User: What surface does this nanobody cover on its target, a DNA-binding transcriptional regulator from Winslowiella?

Target: MKSEDTLDWYPAQLPPVKIILGNAILEICKLGRPINTRTLLEYLQVAQNNQKRRDDKIAMQTAIDVLRDNQRINGRL

Starting nanobody: QVQLQESGGGLVQAGGSLRLSCAASGSSVSIYNSTWYRQAPGKQREWVATMYSDGDTEYASSVEGRFTLSRDNAKNTVYLQMNSLKPEDTAVYYCNLVRDPNNYWGQGTQVTVSS

Advisor: It covers a loop and the helices on either side. With both chains numbered sequentially, the target presents Leu31, Arg33 and Pro34 to the nanobody's framework, Arg33 and Arg38 to CDR2, Glu42 to CDR1, and a stretch from Glu42 to Asn49 to CDR3. All structures and binding changes here are computed, and none is confirmed by measurement. Each mutant is compared with the parent, the best design up to that point.

User: The nanobody's Asp56, in CDR2, forms a salt bridge with the target's Arg38. What does glutamate in place of Asp56 do?

Advisor: The mutant ranks about level, so the parent stays. Glutamate keeps the bridge, which suggests there is room for a longer acid.

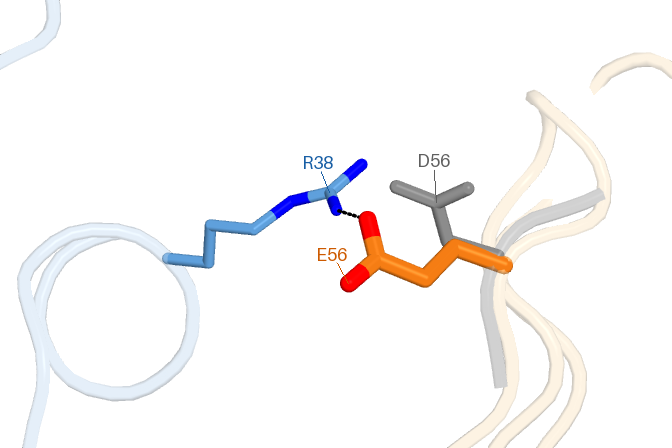
Glutamate in place of Asp56 near the target's Arg38, with the old side chain gray, the new one orange and target residues blue. Dashes in these pictures mark polar contacts in a single prediction; some don't hold up in repeat predictions, and the text doesn't count them.

User: Thr50 in CDR2 hydrogen-bonds to the target's Arg33. How about aspartate in place of Thr50?

Advisor: That is a large predicted loss, with no reliable pose. An acid might seem to suit arginine, but a charge may be costly to bury here.

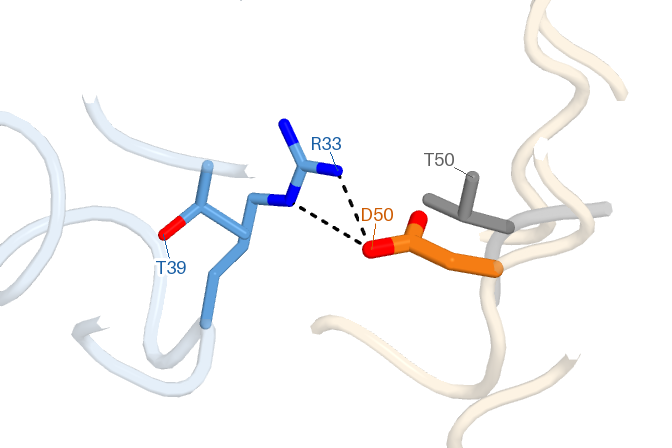
Aspartate in place of Thr50, with the target's Arg33 and Thr39.

User: In CDR1, Asn33 hydrogen-bonds to the target's Glu42. What about tyrosine in place of Asn33?

Advisor: By the model, it is far less likely to bind. The complex cannot be placed with confidence, perhaps because the ring crowds a site suited to a small amide.

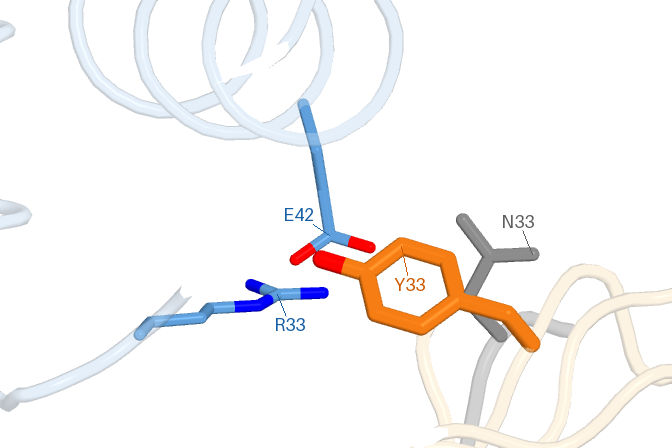
Tyrosine in place of Asn33, overlaid on the parent's pose, with the target's Arg33 and Glu42.

User: CDR2's Asp54 also bridges to the target's Arg38. And tyrosine in place of Asp54?

Advisor: It ranks far lower and has no dependable pose. Losing the charge, adding bulk or both could be responsible.

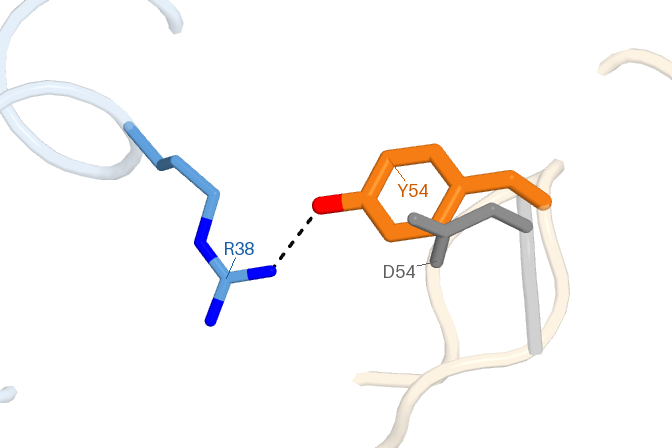
Tyrosine in place of Asp54, with the target's Arg38.

User: Ile31 in CDR1 has no steady target contact, while Asn103 in CDR3 rests against the target's Val46. What about serine in place of Ile31 with glutamate in place of Asn103?

Advisor: The modelled interface improves, and this becomes the parent. Ser31 makes no steady contact either, and Glu103 still meets Val46. Elsewhere, the nanobody's Glu58 gains a hydrogen bond to the target's Asn36, and its Pro101 settles against the target's Asn49. The benefit may be indirect, and neither substitution can be credited alone.

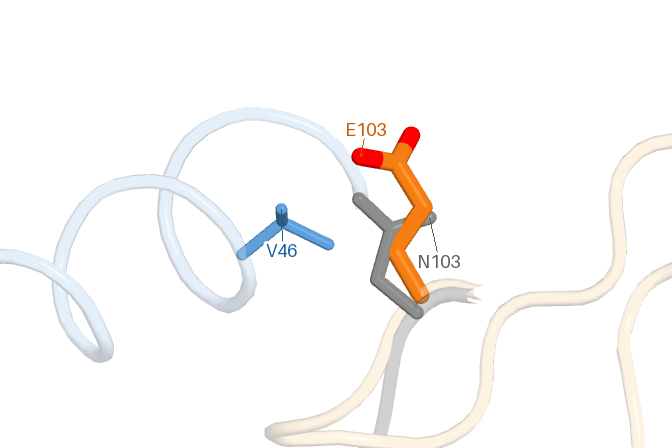
Glutamate in place of Asn103, with the target's Val46.

User: Glu58 in CDR2 now has that bond, and CDR3's Asp100 touches the target's Gln45 and bridges to its Arg68. What follows from lysine in place of Glu58 with methionine in place of Asp100?

Advisor: The mutant ranks much worse, without a trustworthy pose. Removing two acids and adding a base plausibly suits this arginine-bearing surface poorly, though their effects cannot be separated.

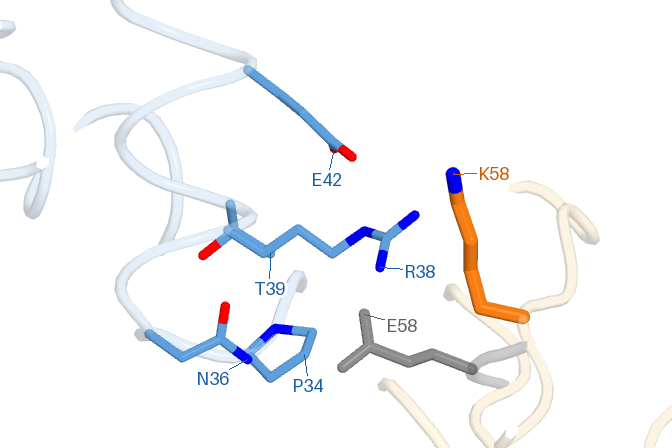
Lysine in place of Glu58, with the target's Pro34, Asn36, Arg38, Thr39 and Glu42.

User: Val98 in CDR3 lies against the target's Glu42 and Val46. What about arginine in place of Val98, plus histidine in place of Asp100, the partner of Gln45 and Arg68?

Advisor: The predicted loss is large, and no convincing pose emerges. Arginine may be too long for valine's niche, and histidine gives up the acid. Either could matter.

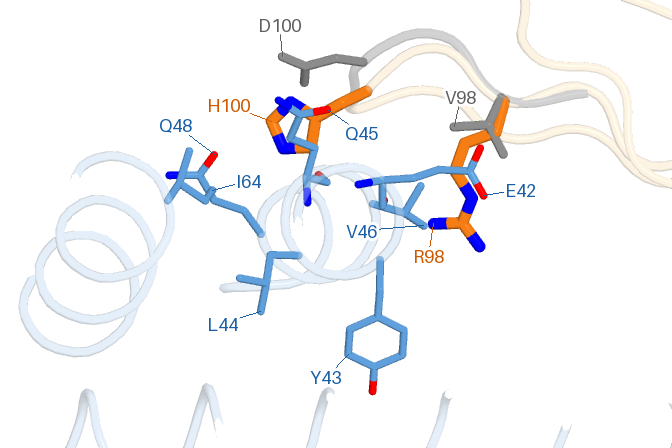
Arginine in place of Val98 and histidine in place of Asp100, overlaid on the parent's pose near the target's Glu42, Gln45 and Val46.

User: Back at the bond to the target's Glu42, how does tryptophan in place of Asn33 fare?

Advisor: It ranks far lower, with its placement uncertain. Tryptophan and tyrosine can both donate a hydrogen bond, so size or geometry is the likelier obstacle.

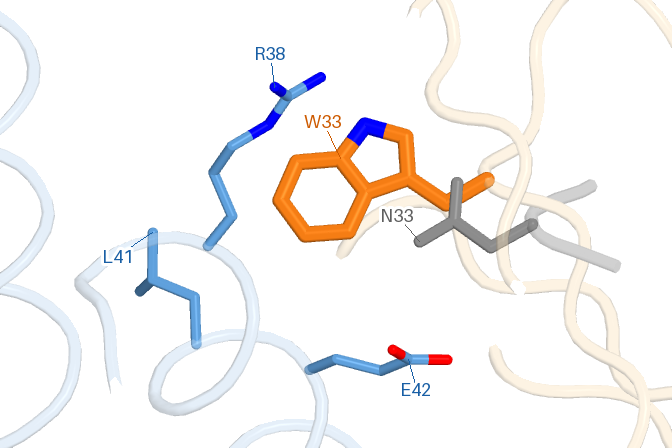
Tryptophan in place of Asn33, with the target's Arg38, Leu41 and Glu42.

User: Glu58 hydrogen-bonds to the target's Asn36. What does aspartate in place of Glu58 do?

Advisor: The ranking hardly moves, and the parent stays. The shorter acid loses the bond and only grazes the target's Pro34, so that bond seems dispensable.

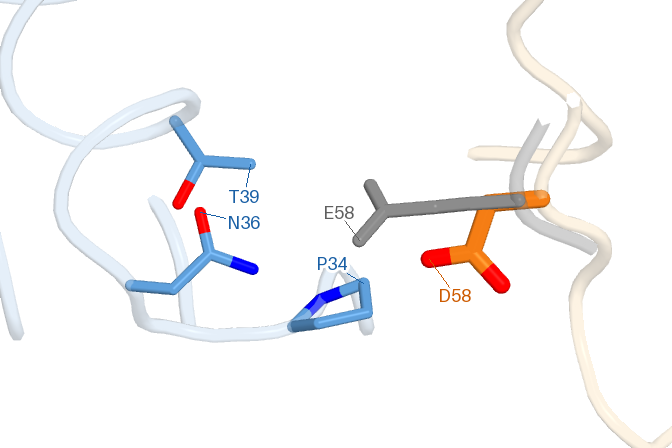
Aspartate in place of Glu58, with the target's Pro34, Asn36 and Thr39.

User: Tyr52 in CDR2 leans on the target's Arg38. How about phenylalanine in place of Tyr52?

Advisor: There is no clear predicted change, so tyrosine stays. Phenylalanine lies against Arg38 too, suggesting that the hydroxyl adds little.

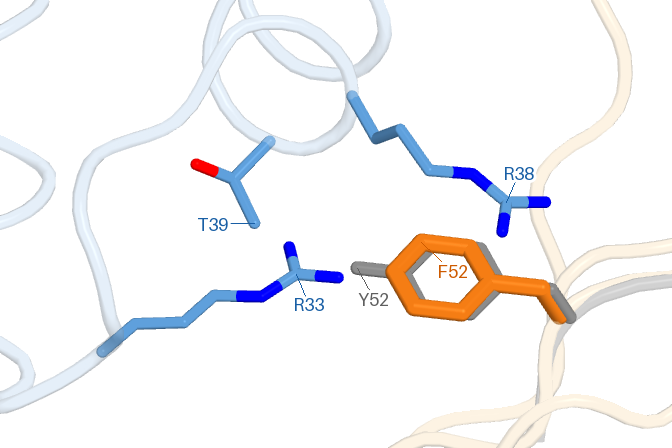
Phenylalanine in place of Tyr52, with the target's Arg33, Arg38 and Thr39.

User: Pro101 in CDR3 touches the target's Asn49 and hydrogen-bonds to it through the backbone. What about glycine in place of Pro101?

Advisor: This is a predicted gain, and the mutant becomes the parent. Gly101 keeps the backbone bond, and neighboring Asn102 adds its own bond to Asn49, while Asp100 loses its contacts with the target's Gln45 and Arg68. Glycine's flexibility probably lets the loop settle differently.

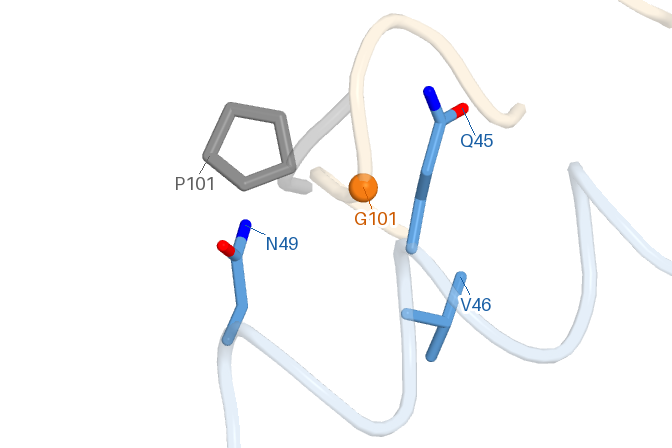
Glycine in place of Pro101, with the target's Gln45, Val46 and Asn49.

User: In this parent, Tyr52 still rests on the target's Arg38. What does phenylalanine in place of Tyr52 do here?

Advisor: It again ranks about the same and is not carried forward. The ring keeps the contact, apparently without needing the hydroxyl.

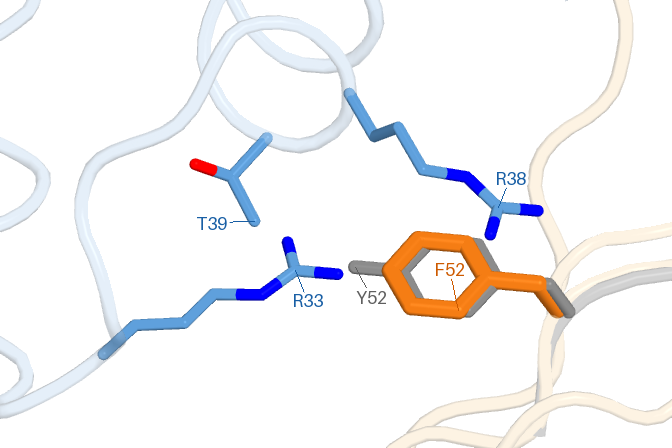
Phenylalanine in place of Tyr52, shown with the target's Arg33, Arg38 and Thr39.

User: Thr50 bonds to the target's Arg33, and the Gly101 backbone to its Asn49. What about tyrosine in place of Thr50 with histidine in place of Gly101?

Advisor: The pair is much less likely to bind, by the model, and yields no credible pose. Both add bulk, so crowding at either site is possible.

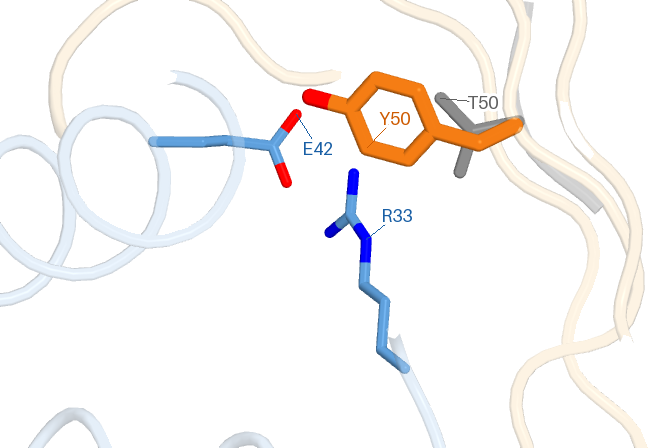
Tyrosine in place of Thr50, overlaid on the parent's pose, with the target's Arg33 and Glu42.

User: Tyr52 covers the target's Arg38, and Val98 its Glu42 and Val46. And asparagine in place of Tyr52 with alanine in place of Val98?

Advisor: The modelled interface deteriorates sharply. Asn52 still touches Arg38 and Ala98 touches Glu42, but Ala98 does not reach Val46. Both smaller side chains probably bury less surface.

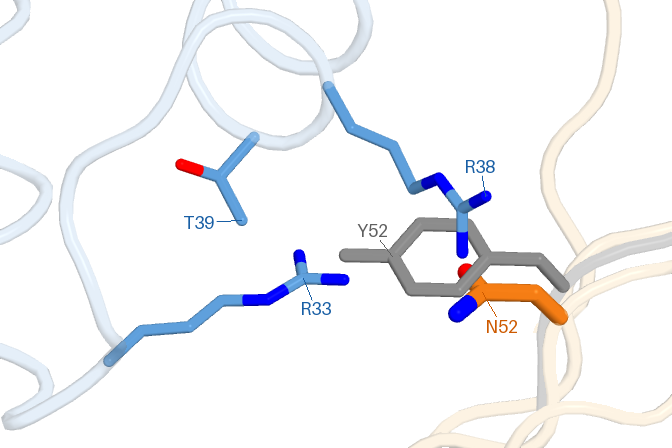
Asparagine in place of Tyr52, with the target's Arg33, Arg38 and Thr39.

User: Asp54 pairs with the target's Arg38. How does glutamate in place of Asp54 do?

Advisor: It ranks alongside the parent, which stays. The salt bridge persists, so charge seems to count for more than exact length.

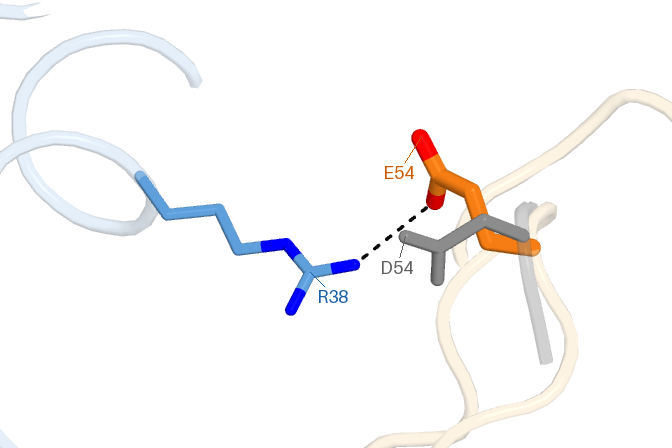
Glutamate in place of Asp54, with the target's Arg38.

User: Val98 contacts the target's Glu42 and Val46, and Glu103 also meets Val46. What about alanine in place of Val98 with threonine in place of Glu103?

Advisor: This mutant ranks lower. Thr103 keeps Val46, but Ala98 retains only Glu42, and the nanobody's Asn102 loses its bond to the target's Asn49. Both mutants with alanine here hint that valine's reach matters, though neither isolates it.

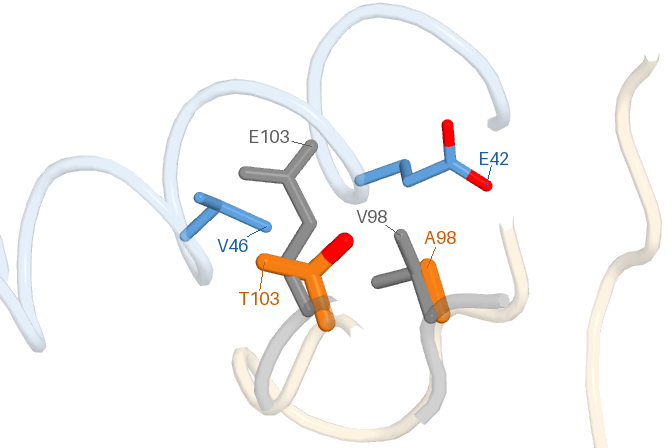
Alanine in place of Val98 and threonine in place of Glu103, with the target's Glu42 and Val46.

User: Glu58 now only brushes the target's Pro34, Asn36 and Thr39. What does aspartate in place of Glu58 do in this parent?

Advisor: The prediction is essentially unchanged, and glutamate stays. Aspartate just skims Pro34, consistent with a peripheral position.

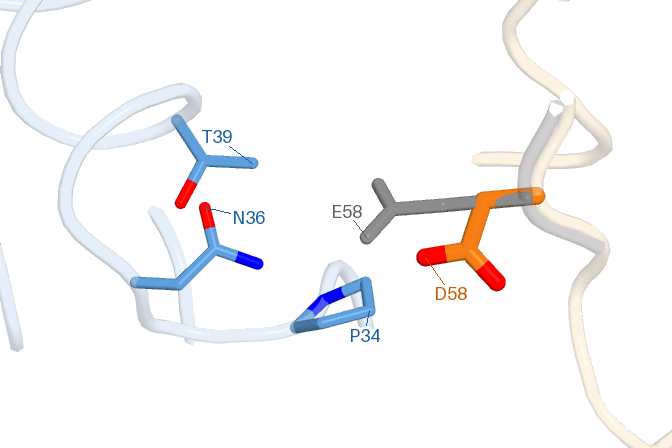
Aspartate in place of Glu58, shown with the target's Pro34, Asn36 and Thr39.

User: Asp54 and Asp56 both bridge to the target's Arg38. What about asparagine in place of Asp54 with alanine in place of Asp56?

Advisor: It ranks far worse. Asn54 has no steady contact, and Ala56 scarcely reaches Arg38. Both bridges vanish with no added bulk, which points to charge, though it leaves open whether one acid would suffice.

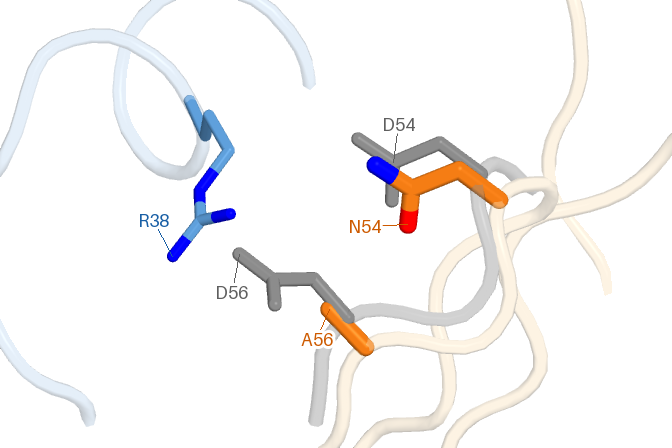
Asparagine in place of Asp54 and alanine in place of Asp56, with the target's Arg38.

User: Which design is best overall?

Advisor: The one with serine in place of Ile31, glycine in place of Pro101 and glutamate in place of Asn103. It ranks far higher than the start, and its predicted interface is moderately confident.

Final nanobody: QVQLQESGGGLVQAGGSLRLSCAASGSSVSSYNSTWYRQAPGKQREWVATMYSDGDTEYASSVEGRFTLSRDNAKNTVYLQMNSLKPEDTAVYYCNLVRDGNEYWGQGTQVTVSS

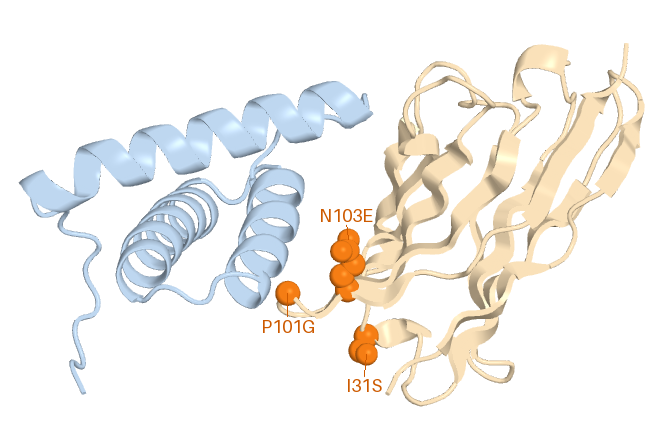
The whole final complex, with the target pale blue, the nanobody pale orange and side chains that differ from the start as orange spheres.

User: What does this target want from a binder?

Advisor: The predictions favor surrounding the target's Arg38 with acids of either length at nanobody positions 54 and 56, and an aromatic ring at 52. They favor small, neutral hydrogen-bonding residues at 33 and 50, facing the target's Glu42 and Arg33 respectively.

In CDR3, the favored design sets Val98 and Glu103 against the target's Val46, while flexible Gly101 and Asn102 bond to its Asn49. Framework Tyr37 and Trp47 cover the target's Leu31, with Trp47 also bonding backbone to backbone and touching the target's Arg33 and Pro34, though neither is varied here.

The predictions disfavor large rings at nanobody position 33, aspartate at 50 and stripping the acids from around Arg38. Less certainly, since the evidence comes from paired substitutions, they argue against bulk at 50 or 101, lysine at 58, and shrinking or charging Val98.